A protein surface crowded with charge poses an awkward problem: a binder must make up for the water it strips from each charged group while finding enough nonpolar surface to pack against. This site, on the putative bifunctional riboflavin kinase/FMN adenylyltransferase (ribF) of Geobacillus thermodenitrificans, mixed arginines, carboxylates and a few hydrophobic side chains across helices and loops.

Target sequence: MKVHEANQGLTLPGSVVAIGAFDGVHQGHQAVLRQAVERSRQLGVESVAYTIDPPPRCRFQGSRMLTTLQEKLDRFAVLGLNHAVVAHFDERYAARRVDAFIRELTALNPREVIVGQDFRFGRNREGDVALLRRHFPVRIVQTVCCADGQRISSTRIRELIERGEWEQSTVLLGWPLSS

Starting antibody Fv: VH: QVQLQQWGAGLLKPSETLSLTCAVYGGSISGYYWSWIRQPPGKGLEWIGYIYYSGSTNYNPSLKSRVTISVDTSKNQFSLKLNSVTAADTAVYYCARDWGEYAFDIWGQGSLVTVSS VL: DIQMTQSPTSLSASVGDRVTITCRASQGISSWLTWYQQKPEKAPKSLIYAASSLQSGVPSRFSGSGSGTDFTLTISSLQPEDFATYYCQQYYDYPWTFGQGTRLEIK

Predicted structure:
Amino acid sequence: MKVHEANQGLTLPGSVVAIGAFDGVHQGHQAVLRQAVERSRQLGVESVAYTIDPPPRCRFQGSRMLTTLQEKLDRFAVLGLNHAVVAHFDERYAARRVDAFIRELTALNPREVIVGQDFRFGRNREGDVALLRRHFPVRIVQTVCCADGQRISSTRIRELIERGEWEQSTVLLGWPLSS
Amino acid sequence: QVQLQQWGAGLLKPSETLSLTCAVYGGSISGYYWSWIRQPPGKGLEWIGYIYYSGSTNYNPSLKSRVTISVDTSKNQFSLKLNSVTAADTAVYYCARDWGEYAFDIWGQGSLVTVSS
Amino acid sequence: DIQMTQSPTSLSASVGDRVTITCRASQGISSWLTWYQQKPEKAPKSLIYAASSLQSGVPSRFSGSGSGTDFTLTISSLQPEDFATYYCQQYYDYPWTFGQGTRLEIK
């Protein structure tokens, strides 16, 4: 797997791009990322994980990261991604216009873009899935639930860790807990 | 083919409000940013600000206290107001489409606004 | 604010000449630079976007190069219609800013 910074101008002849913070690379994230790998093989193009570091919640709220960046990247590699594009999240990145993000994605020549239903981007969260679909084919991934019917999310996993519910948190994560 | 047409009063006295309108023809205002740019006679270009078609704005800090940009999607138009003008605000004012890697790819014809001394 | 400095401020040249105009940014702007041509009493016209990409309908004698802080517009063989003022503009960070212009005149 090759790792790139978002602003270094990676250009591909074609791709399938999964976008998200992917903090912890939990089982819900793994479903998204495996779909990107599978679709890229079906289309004869490379798979890309476009990820944000640090996650916006950790940056603004002091929330504990479930993984270091390197641990997250190692998990992407285990899942079979060809590329990771890492966007450094700061005030400047958060203030960018929606067309700045679309421009970065356009350089990857996406045959498909894979996002969650509530995906937002750009300054004041003005970018949404409808806008993204004007530029690219977009696949929306449904919320993944565990056997209990509860949503798998990084927030849920952090809450379980804070309560000391280690076994449940490991089940939702699908990886060993980081320190 | 997208075209921009602009209009408004061309002669103002000091302390008046500059008001210009730009209409979009042959395309939709939706899904784009829309900017105003000005050029004092014989001088360079200054970006005034933009509006996103949803109503969100960003203004040049040098003008922010006096500038209002508005959009009316039902009329396919956007507008500029500049309060409390002085002779320094005498310029040709342009509206422009504002998107992505192209920056300002479509410009209005320009409107000369003269503020008497 | 990112300052854009053009060189030269004015230039005299003959039809058929090769002309080079430069633009320097006060900080790195990657490739987020556009070149405009402006004739008297007219709106600016986009020539080159993203530092080096030729705008649709623009003659191939125009070319752009550079990244980071130093950018160049080249006209390989001047034509009578190329005598105008040329502006660079950065769209990397707000406020968006223009160079002071380069006036290209017939010799």

All structures and binding outcomes here were computational estimates, and none was measured. Numbering is sequential along each chain. Binder residues are marked VH or VL, and unmarked residues belong to the target.

In the starting model, VH Tyr33 lay against Arg97, Val98 and Asp99, and VH Trp99 against Val98, Asp99, Ile102 and His135. VH Asp98 formed a salt bridge with Arg97, as did VL Asp93 with Arg92. This Fv was the first template, the best design so far, from which each mutant was built and against which it was judged.

Introducing aspartate in place of VH Ser30 and serine in place of VH Gly31 lowered the predicted affinity. Both original residues had only grazed Arg134, and the mutant could not be placed reliably on the target, so contacts did not explain the loss.

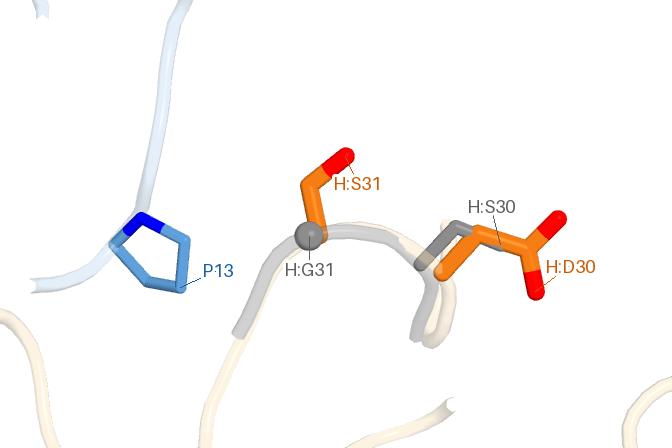
VH Asp30 and VH Ser31 near target Pro13, with the template overlaid on the mutant's pose; old side chains are gray, new ones orange and target residues blue. In every panel, a dashed line is a polar contact in that particular model; the text counts only contacts that most of the models share.

Methionine in place of VH Tyr33, with serine in place of VH Gly100, was flagged as looser than the template in the prediction. The tyrosine had hydrogen-bonded to the Val98 backbone, and the glycine backbone to Asp99. No dependable pose emerged; losing the ring or crowding the glycine's position could have been responsible.

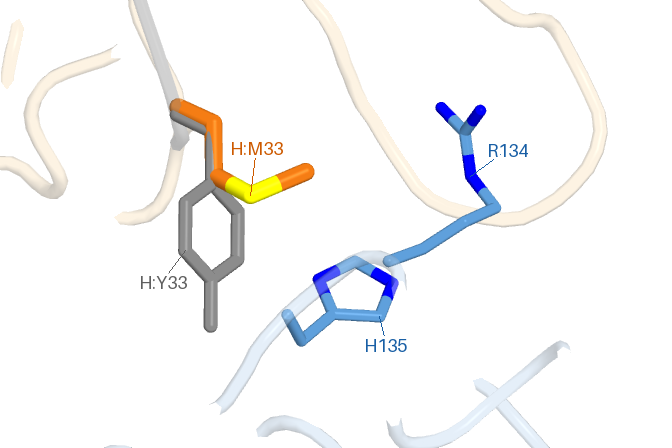
VH Met33 with target Arg134 and His135, template overlaid.

For serine in place of VH Gly31 and tyrosine in place of VL Ala50, the forecast was an affinity loss. The alanine had made no consistent contact, and an uncertain pose left the cause open.

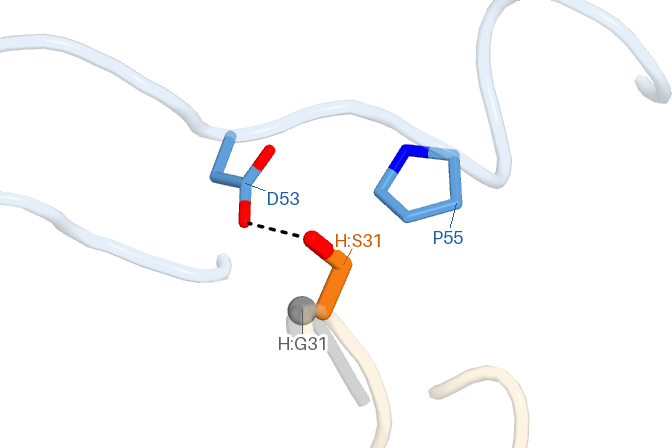
VH Ser31 with target Asp53 and Pro55, template overlaid.

Once serine stood in place of VH Gly31 and tyrosine in place of VL Trp96, modelled binding was probably looser. The tryptophan had rested against Arg97, which a smaller ring might cover less well, but the pose was too doubtful to tell. The starting Fv remained the template.

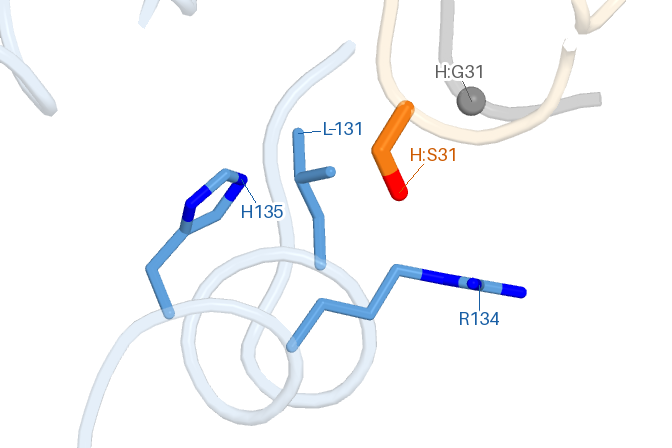
VH Ser31 with target Leu131, Arg134 and His135.

Introducing serine in place of VH Gly31 and aspartate in place of VH Asn58 greatly raised the predicted affinity. The serine hydrogen-bonded to Arg134. The aspartate, like the asparagine, only brushed Arg123, though its negative charge plausibly attracted the arginine from a distance. Elsewhere, the VL Tyr91 backbone gained a hydrogen bond to Arg103, while some packing on Val98 and Arg97 disappeared. Since the serine had also appeared in losing mutants, it was no guarantee of improvement. Both mutations entered the template.

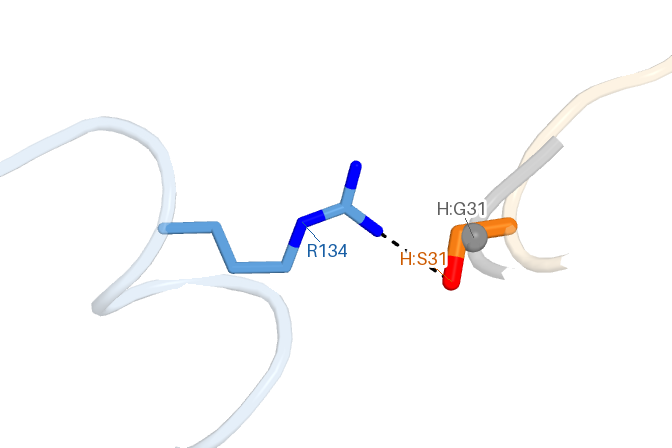
VH Ser31 with target Arg134.

Asparagine in place of VH Asp58, with alanine in place of VH Gly100, was predicted to bind far more loosely than the template. This removed the charge near Arg123 and added a methyl group where the backbone met Asp99. Either might have hurt, and no trustworthy pose was found.

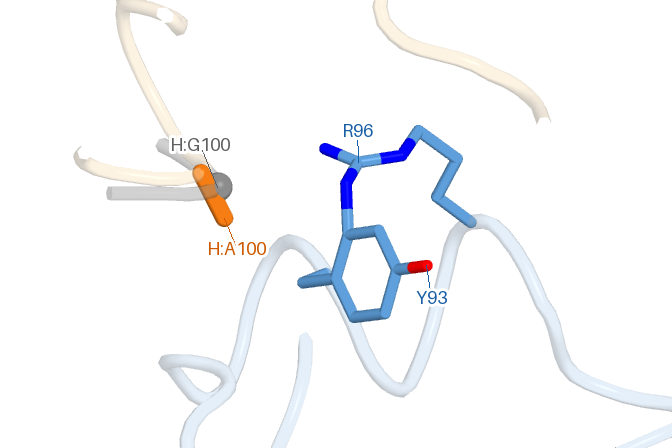
VH Ala100 with target Tyr93 and Arg96, template overlaid.

For phenylalanine in place of VH Ser31 and asparagine in place of VH Asp58, the calculation flagged a large affinity loss. Phenylalanine lacked serine's hydroxyl for hydrogen bonding to Arg134, but the pose was unresolved and the two effects could not be separated.

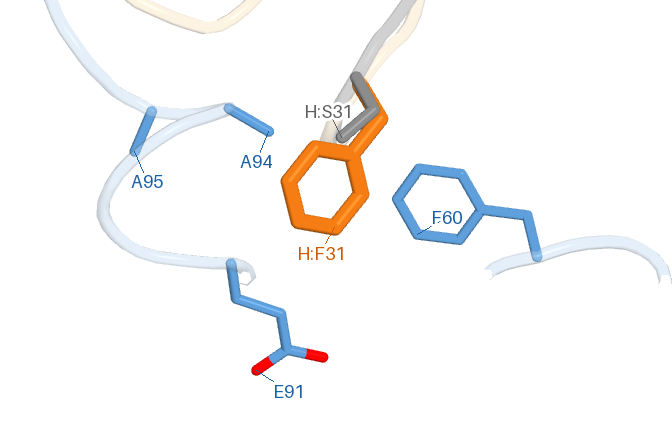
VH Phe31 with target Phe60, Glu91, Ala94 and Ala95, template overlaid.

Once asparagine stood in place of VH Asp58 and aspartate in place of VL Tyr92, the binder was expected to hold far more loosely. The tyrosine had leaned on Asn7, and the mutant had no reliable placement. Every mutant that gave up VH Asp58 had fared badly and been dropped, suggesting that the acid mattered, although it was never changed alone.

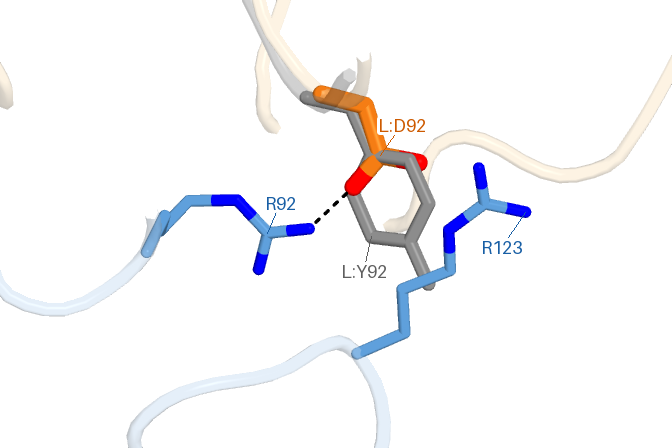
VL Asp92 with target Arg92 and Arg123, template overlaid.

Introducing tyrosine in place of VH Ser31, arginine in place of VH Tyr53, leucine in place of VH Glu101 and aspartate in place of VL Tyr92 raised the predicted affinity. VH Tyr31 traded a hydrogen bond for packing against Leu131 and Arg134, while VH Arg53 merely skimmed Asp128. VH Leu101 settled against Arg103, which the glutamate had scarcely reached, and VL Asp92 exchanged the Asn7 contact for a salt bridge to Arg103. Arginine offers both a hydrocarbon stem and a charged tip, which may explain why it suited such different partners. All four mutations were carried forward, with the credit undivided.

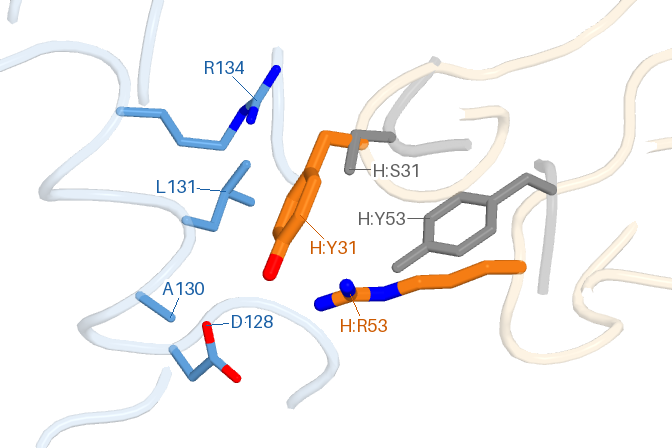
VH Tyr31 and VH Arg53 with target Asp128, Ala130, Leu131 and Arg134.

Glutamine in place of each of VH Tyr50, VH Ser56 and VH Leu101, with methionine in place of VH Ser54, came out far looser than the template in the modelling. The serines had hydrogen-bonded to Glu126, the tyrosine had covered Arg97, and the leucine Arg103. Long, flexible replacements may have spoiled these close fits, though no credible pose showed how.

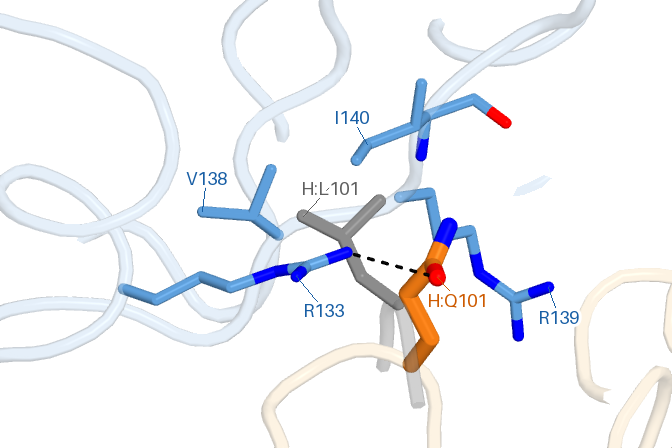
VH Gln101 with target Arg133, Val138, Arg139 and Ile140, template overlaid.

For aspartate in place of VH Gly27, histidine in place of VH Arg53 and leucine in place of VL Gln89, the prediction was essentially unchanged affinity. None of the new residues engaged the target consistently, and only a glancing touch on Asp128 was lost. The template was kept.

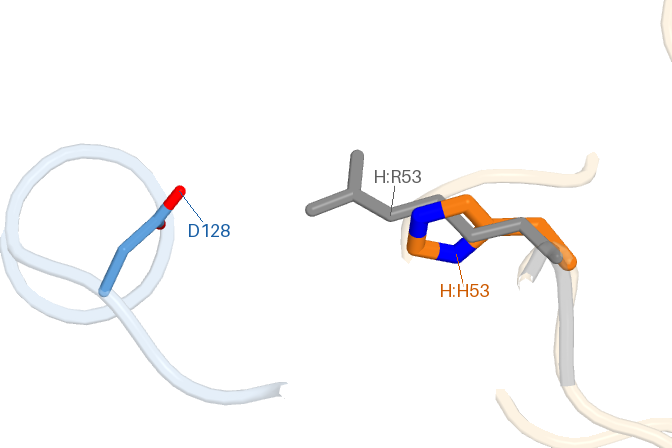
VH His53 with target Asp128.

Once glutamine stood in place of VH Tyr32, aspartate in place of VH Tyr50 and tyrosine in place of VH Trp99, computed binding was far weaker. VH Gln32 grazed Arg134 as its predecessor had. VH Asp50 swapped packing on Arg97 for a salt bridge, and VH Asp58 gained one to Arg123. However, VH Tyr99 lost Asp99 and hardly reached His135, and the VH Thr57 backbone lost its hydrogen bond to Arg123. The new ion pairs apparently could not repay these losses, perhaps because burying charge is costly.

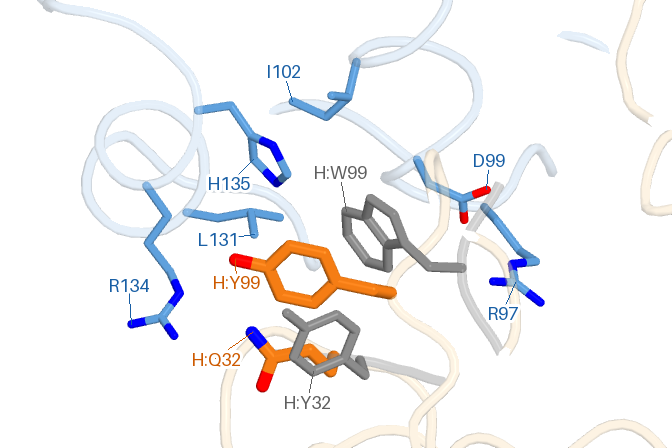
VH Tyr99 and VH Gln32 with target Arg97, Asp99, Arg134 and His135.

Introducing histidine in place of both VH Arg53 and VL Ser30, aspartate in place of VL Gly28, lysine in place of VL Ala50 and leucine in place of VL Gln89 raised the predicted affinity. VL His30 lightly touched Asn7, the others made no lasting contact, and VH Tyr52 regained its packing on Val98. These contacts explained little of the gain. This mutant became the template.

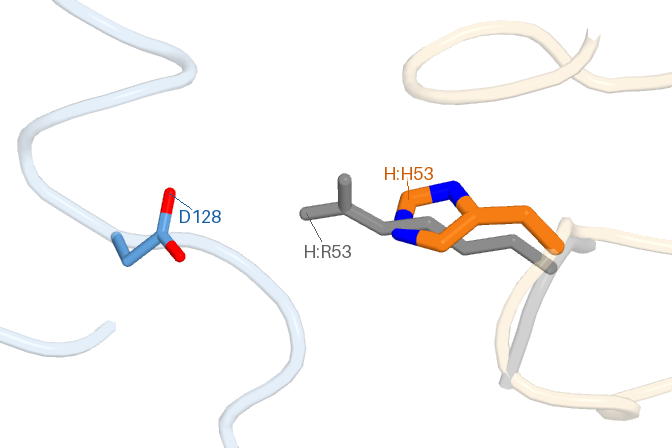
VH His53 with target Asp128.

Tyrosine in place of VH Trp99, on its own, was predicted to bind more loosely than the template. The tryptophan had spanned Val98, Asp99, Leu131 and His135. Tyrosine kept Asp99 and His135 and hydrogen-bonded to the latter, but lost the valine and leucine. Even with further hydrogen bonds appearing elsewhere, the broader ring's hydrophobic coverage seemed worth more, and tryptophan stayed.

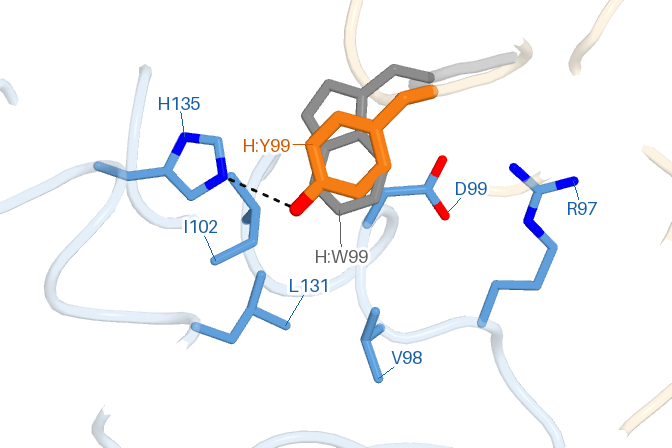
VH Tyr99 with target Val98, Asp99, Leu131 and His135.

For aspartate in place of VH Gly27, phenylalanine in place of VH Leu101 and glycine in place of VL Asp28, the forecast was a large affinity loss. VH Asp27 formed a salt bridge with Arg134, VH Phe101 extended the leucine's packing to Ala107, and VL position 28 still made no steady contact. Meanwhile, VH Tyr31 left Leu131, VH Ser54 stopped packing against Glu126, and VH Thr57 lost its bond to Arg123. The added contacts may have shifted the binder at the expense of existing ones.

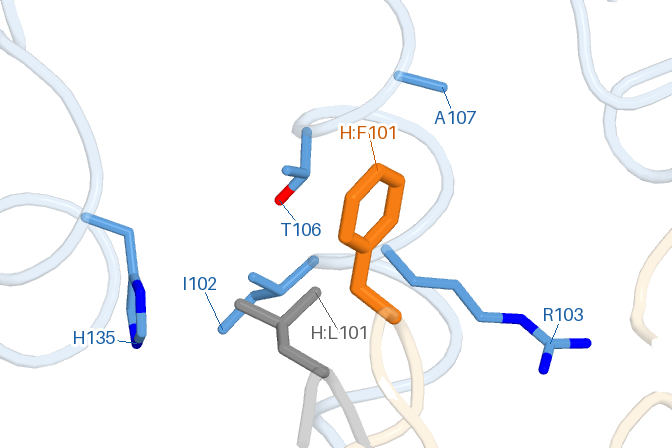
VH Phe101 with target Ile102, Arg103, Thr106, Ala107 and His135.

The best design overall was therefore the standing template, with VH Tyr31, His53, Asp58 and Leu101 in one chain and VL Asp28, His30, Lys50, Leu89 and Asp92 in the other. Its interface was modelled with confidence, and it was predicted to bind far more tightly than the starting Fv.

Final sequence: VH: QVQLQQWGAGLLKPSETLSLTCAVYGGSISYYYWSWIRQPPGKGLEWIGYIYHSGSTDYNPSLKSRVTISVDTSKNQFSLKLNSVTAADTAVYYCARDWGLYAFDIWGQGSLVTVSS VL: DIQMTQSPTSLSASVGDRVTITCRASQDIHSWLTWYQQKPEKAPKSLIYKASSLQSGVPSRFSGSGSGTDFTLTISSLQPEDFATYYCLQYDDYPWTFGQGTRLEIK

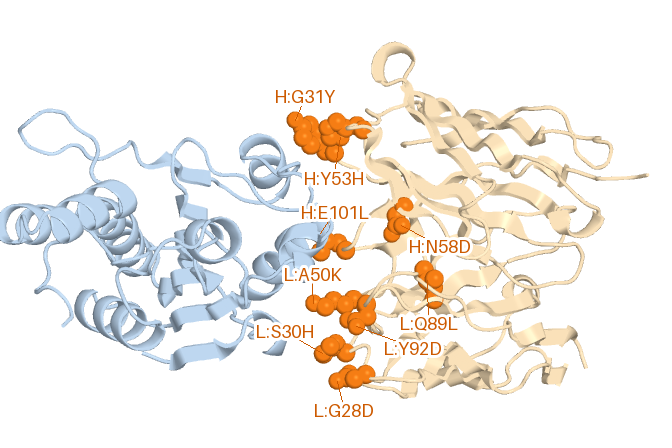
The final complex, with the target pale blue, the binder pale orange and side chains that differ from the start as orange spheres.

Against this target, the predictions favored an aromatic core: VH Tyr33, VH Tyr50 and VL Tyr94 around Arg97, VH Trp99 reaching from Val98 to Leu131 and His135, and VH Tyr31 on Leu131 and Arg134. Around it they favored serines at VH 54 and 56 for Glu126, glycine at VH 100, leucine at VH 101 against Arg103, and acids near arginines at VH 58, VH 98, VL 92 and VL 93. Most of these preferences rested on grouped mutations or modelled contacts alone. The predictions argued most directly against shrinking VH Trp99, and more tentatively against removing VH Asp58, lengthening the small contact residues, or trading aromatic packing for extra polar bonds.